The starting design was a 78-residue, three-helix minibinder set against an ATP-grasp domain-containing protein from Mesorhizobium. All structures came from modelling, and the effects on binding were computed from them rather than measured.

Target sequence: MRAGLDVADLDVYVESLGNFRSGEEYSIQSLLPRLEQAGMTVRVLDRPAREHLAPAALLHVDLTDVPRLYHDIARRYARTINGHALSIHRQLYSSLRIRAGDGHSGPVIVKTVLNSRGRPELRWRQYRNGWTRAMHFVRKTADPGYKERLCPRYRVYDTLAQVPPEAWGDERLMVEKFAFDSLDLPIVKHRYMFLLGAEVNMRQTYNDVLCKGSEIISNEVGGAVPPEVRAVRERLRLDFGAIDYFIVDGKGIVVDANKTVGSNPEWLKKNRFRQEFNDRMVEALIEFVRG

Starting binder: MATARERAYDRIEELMDEVNAILLWAGAYDEDNFPIDLEDEEDRRRAKRLFEEILELIKNNLGYRLFEKYKERYERAF

Co-folded model of the target and the binder:
């Protein structure tokens, strides 16, 4: 009798094996080999396991609203990481939303409700299955503006009156107060990253109002994580992720959330505290898997 | 406001999500992830109704050539 069972210590669920293997670079991809070096077997799946389930699962679904398929998958497991993190849609955490008639006099920013401008959702159409890929090809060919329309760029305006009228009716967009009363630089943004009990809080200075990574001036260990930020982590039920926030009048104002954290090899090389955090994440994962 | 064509695309995508979930749970797809015959009668009935709605939307809004391509896949699967 042949032993044909694929028994793992951890099942990791992704939205697409194609993207995970050859597309985006994710922080978790540097962690999984270290679990294997510690003697654990990890199985990465983009569909329901057909055989014996691992004792635990990690959901690494790079989609803002996690499809019901993955909710149902997570319920099959007694222990999960992000098994209850069903959405990071901006409406779930933003306290900065405004309407056209509001009396706000400072700058505004128009953002997508989907994380990363919805690029993961657009990319997923290519990898998901033959039917969806065929429809994606047809739409892309028939409509030159298809990709830009589905993945709008963030726009900053000096005043509320400058926001284009069509932005107010677009379900893909959210108009927010800019967190500060001016667009002056530099801007300090904080990033709280975590996996279970492993945490790092960073203070990042940017020479850019959109806080693009190419415009970072400094990245250092920050102070304590504000209670408002921890409350958002709890509300989103995030076991593994990152939350970006500003400090405004002594309070943490969350501006982004992520549950499929990207990799930055340059920062890993340069920053001892990031290396130490990475080590703590591996330790937390090993402890979690062993139970 | 969304055009009839845009509404059709959005509805088709929603229906495809439901069909794909049924197929993935059942393992009813080929090595290129196209649908193949479902064995479970209730899954088959539900997926068939969803796909027939997809075909009708394509036929009415997206053109006959695309309709024929998807109909061929439907007939292979059902």
């Amino acid at each position: 009798m042949r032993a044909g069972l694929d028994v793992a210590d951890l099942d990791v669920y992704v939205e697409s094996l194609g993207n995970f293997r050859s597309g985006e670079e994710y922080s978790i991809q540097s962690l999984l080999p270290r679990l294997e070096q510690a003697g654990m077997t990890v199985r990465v799946l983009d569909r329901p396991a057909r055989e014996h389930l691992a004792p635990a699962a990690l959901l690494h679904v790079d989609l803002t609203d996690v499809p019901r398929l993955y909710h149902d998958i997570a319920r099959r497991y007694a222990r999960t990481i992000n098994g209850h993190a069903l959405s990071i849609h901006r409406q779930l955490y933003s306290s900065l939303r405004i309407r056209a008639g509001d009396g706000h006099s400072g700058p505004v920013i128009v953002k997508t409700v989907l994380n990363s401008r919805g690029r993961p959702e657009l990319r997923w159409r290519q990898y998901r299955n033959g039917w969806t890929r065929a429809m994606h090809f047809v739409r892309k060919t028939a409509d030159p503006g298809y990709k830009e329309r589905l993945c709008p760029r963030y726009r900053v305006y000096d005043t509320l009156a400058q926001v284009p009228p069509e932005a107010w009716g677009d379900e893909r967009l959210m108009v927010e107060k800019f967190a500060f009363d001016s667009l002056d630089l530099p801007i300090v943004k904080h990033r709280y990253m975590f996996l279970l009990g492993a945490e790092v809080n960073m203070r990042q200075t940017y020479n850019d109002v959109l806080c693009k990574g190419s415009e970072i001036i400094s990245n250092e260990v920050g102070g304590a994580v504000p209670p408002e930020v921890r409350a958002v982590r709890e509300r989103l039920r995030l076991d593994f992720g990152a939350i970006d926030y500003f400090i405004v009048d002594g309070k943490g104002i969350v501006v982004d959330a992520n549950k499929t954290v990207g990799s930055n090899p340059e920062w890993l090389k340069k920053n001892r505290f990031r290396q130490e955090f990475n080590d703590r994440m591996v330790e937390a994962l090993i402890e979690f898997v062993r139970g | 406001m969304a055009t009839a064509r845009e509404r059709a695309y959005d509805r088709i995508e929603e229906l495809m999500d439901e069909v794909n979930a049924i197929l993935l749970w059942a393992g009813a797809y080929d090595e290129d992830n196209f649908p193949i015959d479902l064995e479970d009668e209730e899954d088959r009935r539900r997926a068939k109704r969803l796909f027939e709605e997809i075909l009708e939307l394509i036929k009415n809004n997206l053109g006959y050539r695309l309709f024929e391509k998807y109909k061929e896949r439907y007939e292979r699967a059902f």

The binder's M16, V19, F34, P35 and F51 gathered around the target's W131, while its Y9, M16, I58, L62, L66 and Y70 surrounded target M135. Along helix 1, binder E13 formed salt bridges with target R125 and R139, and binder D17 paired with target R128. Farther along, binder W25 rested against the target's P48, L69, D72, I73 and R76.

## Candidate 1: Y70R

Y70R ranked worse than the starting design, which remained the parent. The helix 3 tyrosine had lain against target M135 and hydrogen-bonded to the backbone of W131 and M135. The arginine variant could not be placed reliably, perhaps because a flexible, charged side chain suited this largely nonpolar patch poorly.

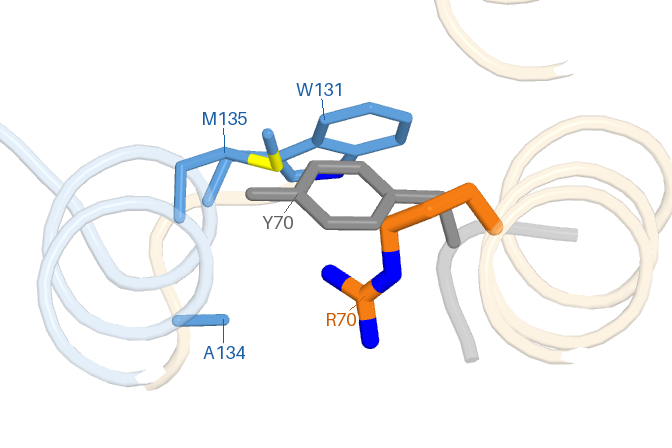
Y70R, with the old side chain in gray, the new one in orange and target W131, A134 and M135 in blue. Throughout, dashed lines are the polar contacts of just the one model drawn; the discussion ignores those that don't recur across predictions.

## Candidate 2: D17E and Y29S

Together, D17E and Y29S were predicted to impair binding severely. Binder D17 had paired with target R128, and loop residue Y29 had packed against and hydrogen-bonded to target R47. No dependable pose emerged. Glutamate keeps the charge but lengthens the reach, while serine gives up the ring, so either could have been responsible.

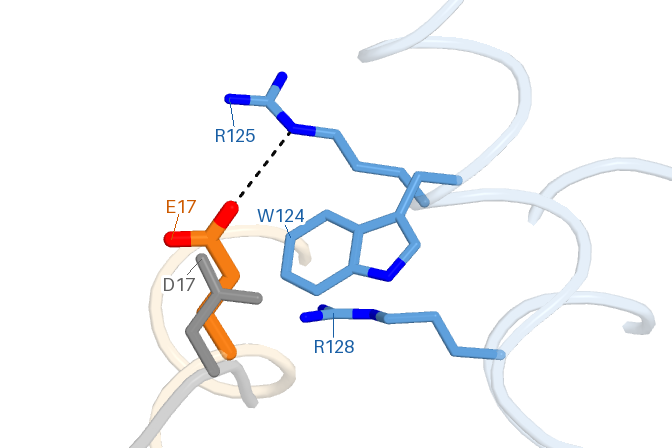
D17E with target W124, R125 and R128.

## Candidate 3: N33Y and Y70L

With N33Y and Y70L, predicted binding was weaker and the pose uncertain. In the binder's loop, N33 had hydrogen-bonded to target R47 and touched N129, where tyrosine may have been too bulky. Leucine could not supply Y70's hydrogen bonds to the target backbone. The two effects could not be separated.

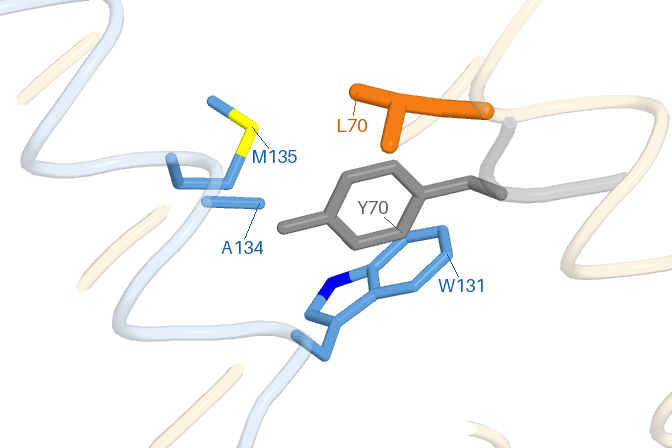
Y70L with target W131, A134 and M135.

## Candidate 4: I12M

I12M ranked lower than the parent. This helix 1 isoleucine had only grazed target M135, and the methionine variant had no trustworthy pose. So light a contact explained little, though the branched side chain may have supported the binder's own packing.

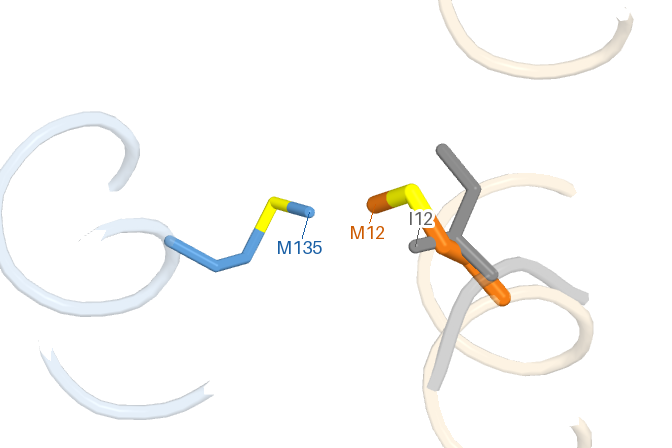
I12M beside target M135.

## Candidate 5: D32E

D32E was predicted to improve binding and became the parent. The loop aspartate had just brushed target G130 and R133, whereas glutamate formed a salt bridge with R133, probably thanks to its extra methylene. Elsewhere, binder D17 gained contacts with target W124 and R125, and binder N20 hydrogen-bonded to W131. The binder's Y29 and P35 let go of target R47 and W131, respectively.

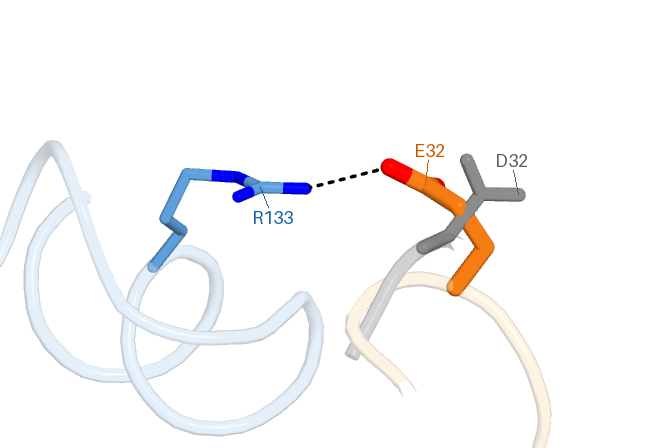
D32E beside target R133.

## Candidate 6: A2K

A2K ranked far below the new parent. The alanine, near the binder's amino terminus, had made no lasting contact with the target, and the lysine variant could not be positioned with confidence. The contacts did not explain the drop.

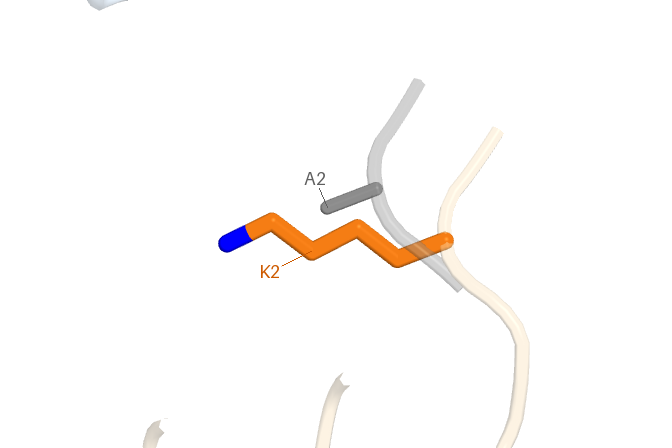
A2K, with no target residue near enough to draw.

## Candidate 7: A21E

A21E was predicted to diminish binding sharply. The small helix 1 alanine had nestled against target L69. Pushing a larger, charged group against that leucine was plausibly costly, although there was no reliable pose to confirm it.

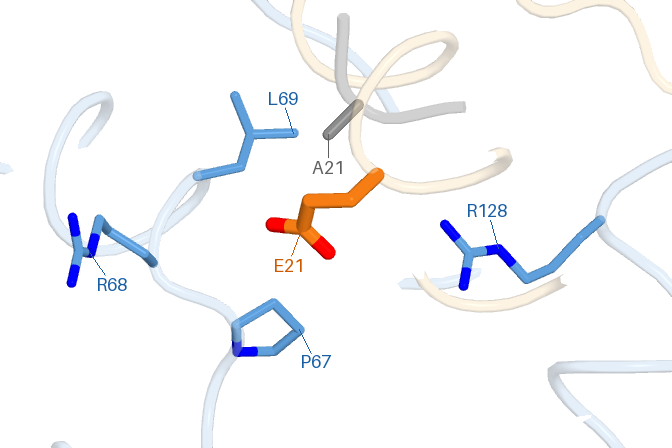
A21E with target P67, R68, L69 and R128.

## Candidate 8: E18R

After E18R, predicted binding was much weaker. This helix 1 glutamate had no consistent partner on the target, and the variant's placement was unresolved, so direct contacts offered no explanation. Reversing a negative charge may have been unfavorable near such an arginine-rich surface.

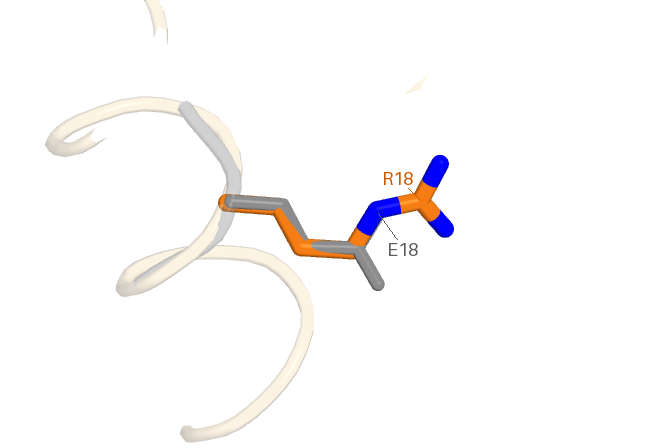
E18R laid onto the parent's pose, with no target residue close enough to draw.

## Candidate 9: Y9Q and W25I

The pair Y9Q and W25I ranked far worse and gave no convincing pose. In helix 1, Y9 had covered target M135 and R139, while W25 had spanned the patch around target L69 and I73 and made a backbone hydrogen bond with R50. Losing broad aromatic surfaces probably hurt, but each replacement's share was unknown.

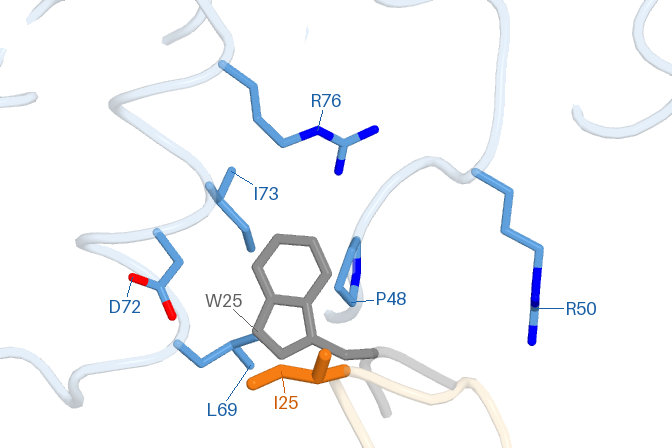
W25I with target P48, R50, L69, D72, I73 and R76.

## Candidate 10: E31P and L66V

Combining E31P with L66V was predicted to impair binding greatly, and left the pose in doubt. Binder loop residue E31 had formed a salt bridge with target R47 and a backbone hydrogen bond with G130. In helix 3, L66 had touched target V138. Proline removes the charge and constrains the backbone, while valine is shorter and less suited to helices. Either could have mattered.

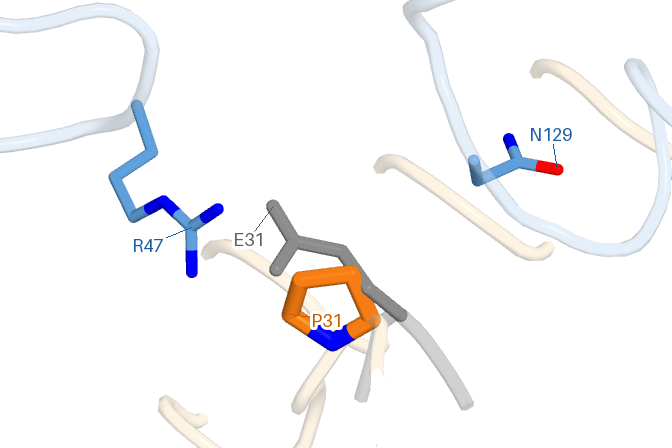
E31P with target R47 and N129.

## Candidate 11: D17T

D17T ranked much lower. In the parent, this helix 1 aspartate had leaned on target W124 and formed a salt bridge with R125. The threonine variant found no well-defined pose, suggesting that a neutral, branched side chain was a poor substitute for the carboxylate.

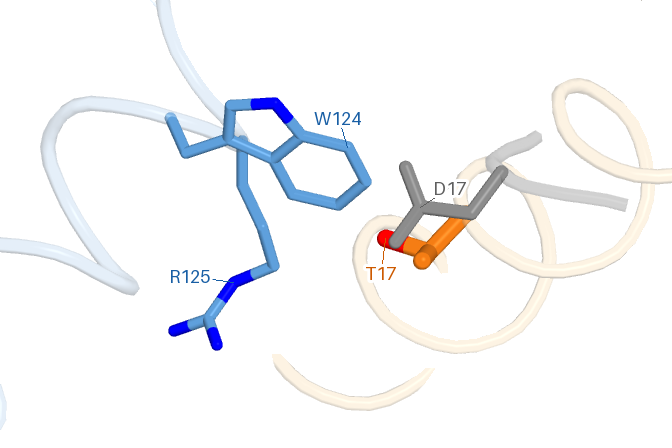
D17T with target W124 and R125.

## Candidate 12: K69F

K69F was predicted to boost binding and joined D32E in the parent. The helix 3 lysine had no stable target contact, but phenylalanine settled against target A134, apparently extending the nonpolar interface. Binder L66 also regained contact with target M135, while binder R73 lost touch with W131.

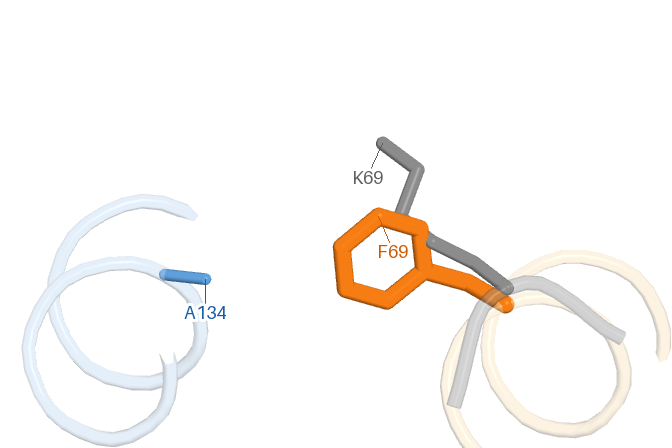
K69F beside target A134.

## Candidate 13: N20R and Y70F

With N20R and Y70F, predicted binding was far weaker, and neither was kept. In helix 1, N20 had hydrogen-bonded to target N129, W131 and T132, whereas arginine merely lay against R128. Binder F70 packed against target W131, A134 and M135 but lacked tyrosine's hydrogen bonds. The salt bridge from binder D17 to target R125 also disappeared. Lost polar contacts were a likely cause, though neither replacement was tested alone.

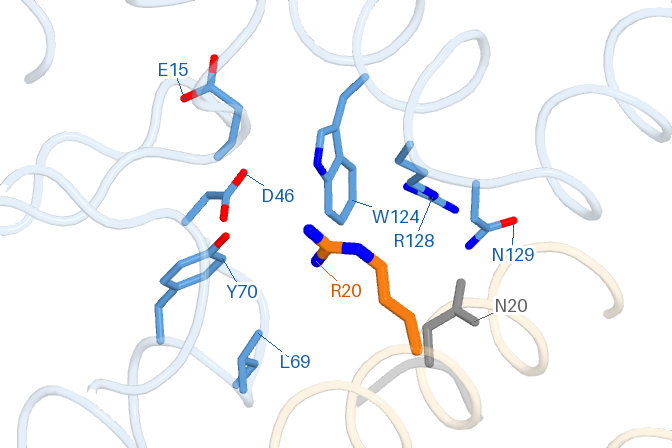
N20R with nearby target residues, including W124, R128 and N129.

## Candidate 14: M16L and R73Q

M16L with R73Q ranked higher, and both were carried forward. In helix 1, leucine preserved methionine's packing against target W131 and M135. In helix 3, glutamine reached W131, which arginine had not steadily touched. Binder A77 also met W131, although binder N20 and I54 lost their contacts with it. A better fit around the tryptophan or less positive charge may have helped, but neither replacement could be credited separately.

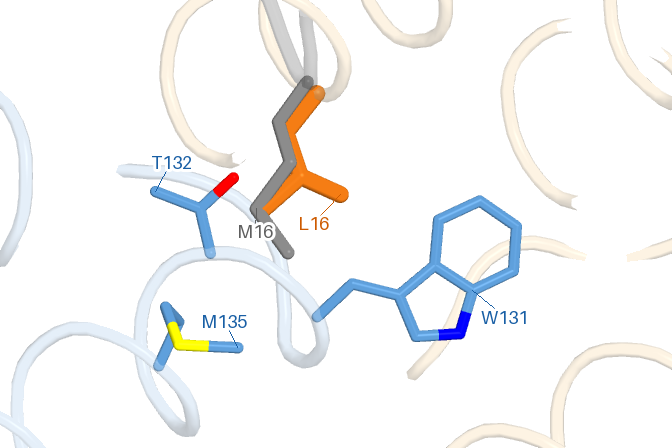
M16L with target W131, T132 and M135.

## The resulting design and the target's preferences

The best design carried M16L, D32E, K69F and R73Q, and ranked far better than the start, with a confidently modelled interface.

Final binder: MATARERAYDRIEELLDEVNAILLWAGAYDEENFPIDLEDEEDRRRAKRLFEEILELIKNNLGYRLFEFYKEQYERAF

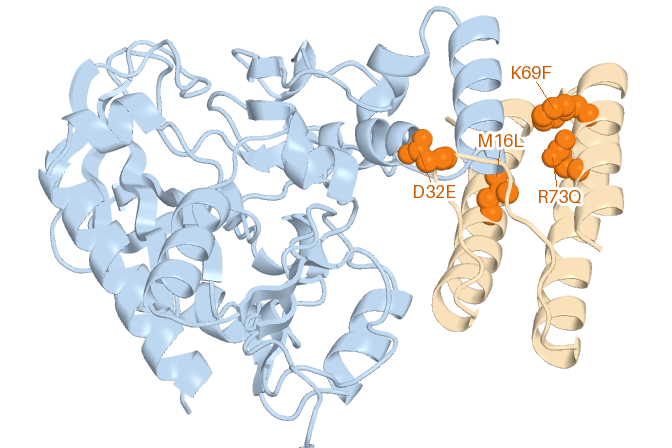
The final complex, with the target in pale blue, the binder in pale orange and side chains that differ from the start as orange spheres.

The predictions favored a broad, mostly nonpolar surface around target W131, A134 and M135, supplied by binder residues including L16, V19, F34, F51, L66 and F69. Tyrosine at binder position 70 offered both packing and hydrogen bonds, and every candidate replacing it ranked lower, though only Y70R isolated that position. Near target L69, the preferred designs kept a small residue at position 21 and a large aromatic at 25, the latter tested only in a pair.

For the target's arginines, the predictions favored acidic partners: binder E6, D10, E13 and E31 formed the final salt bridges. Single replacements also supported aspartate at 17 and glutamate at 32, although their salt bridges were absent from the final model. Binder N20 supplied hydrogen bonds to target N129 and T132. The changes to avoid, by these predictions, were adding positive charge, putting a bulky acid at position 21, and stripping aromatic rings or hydrogen-bonding groups from the interface.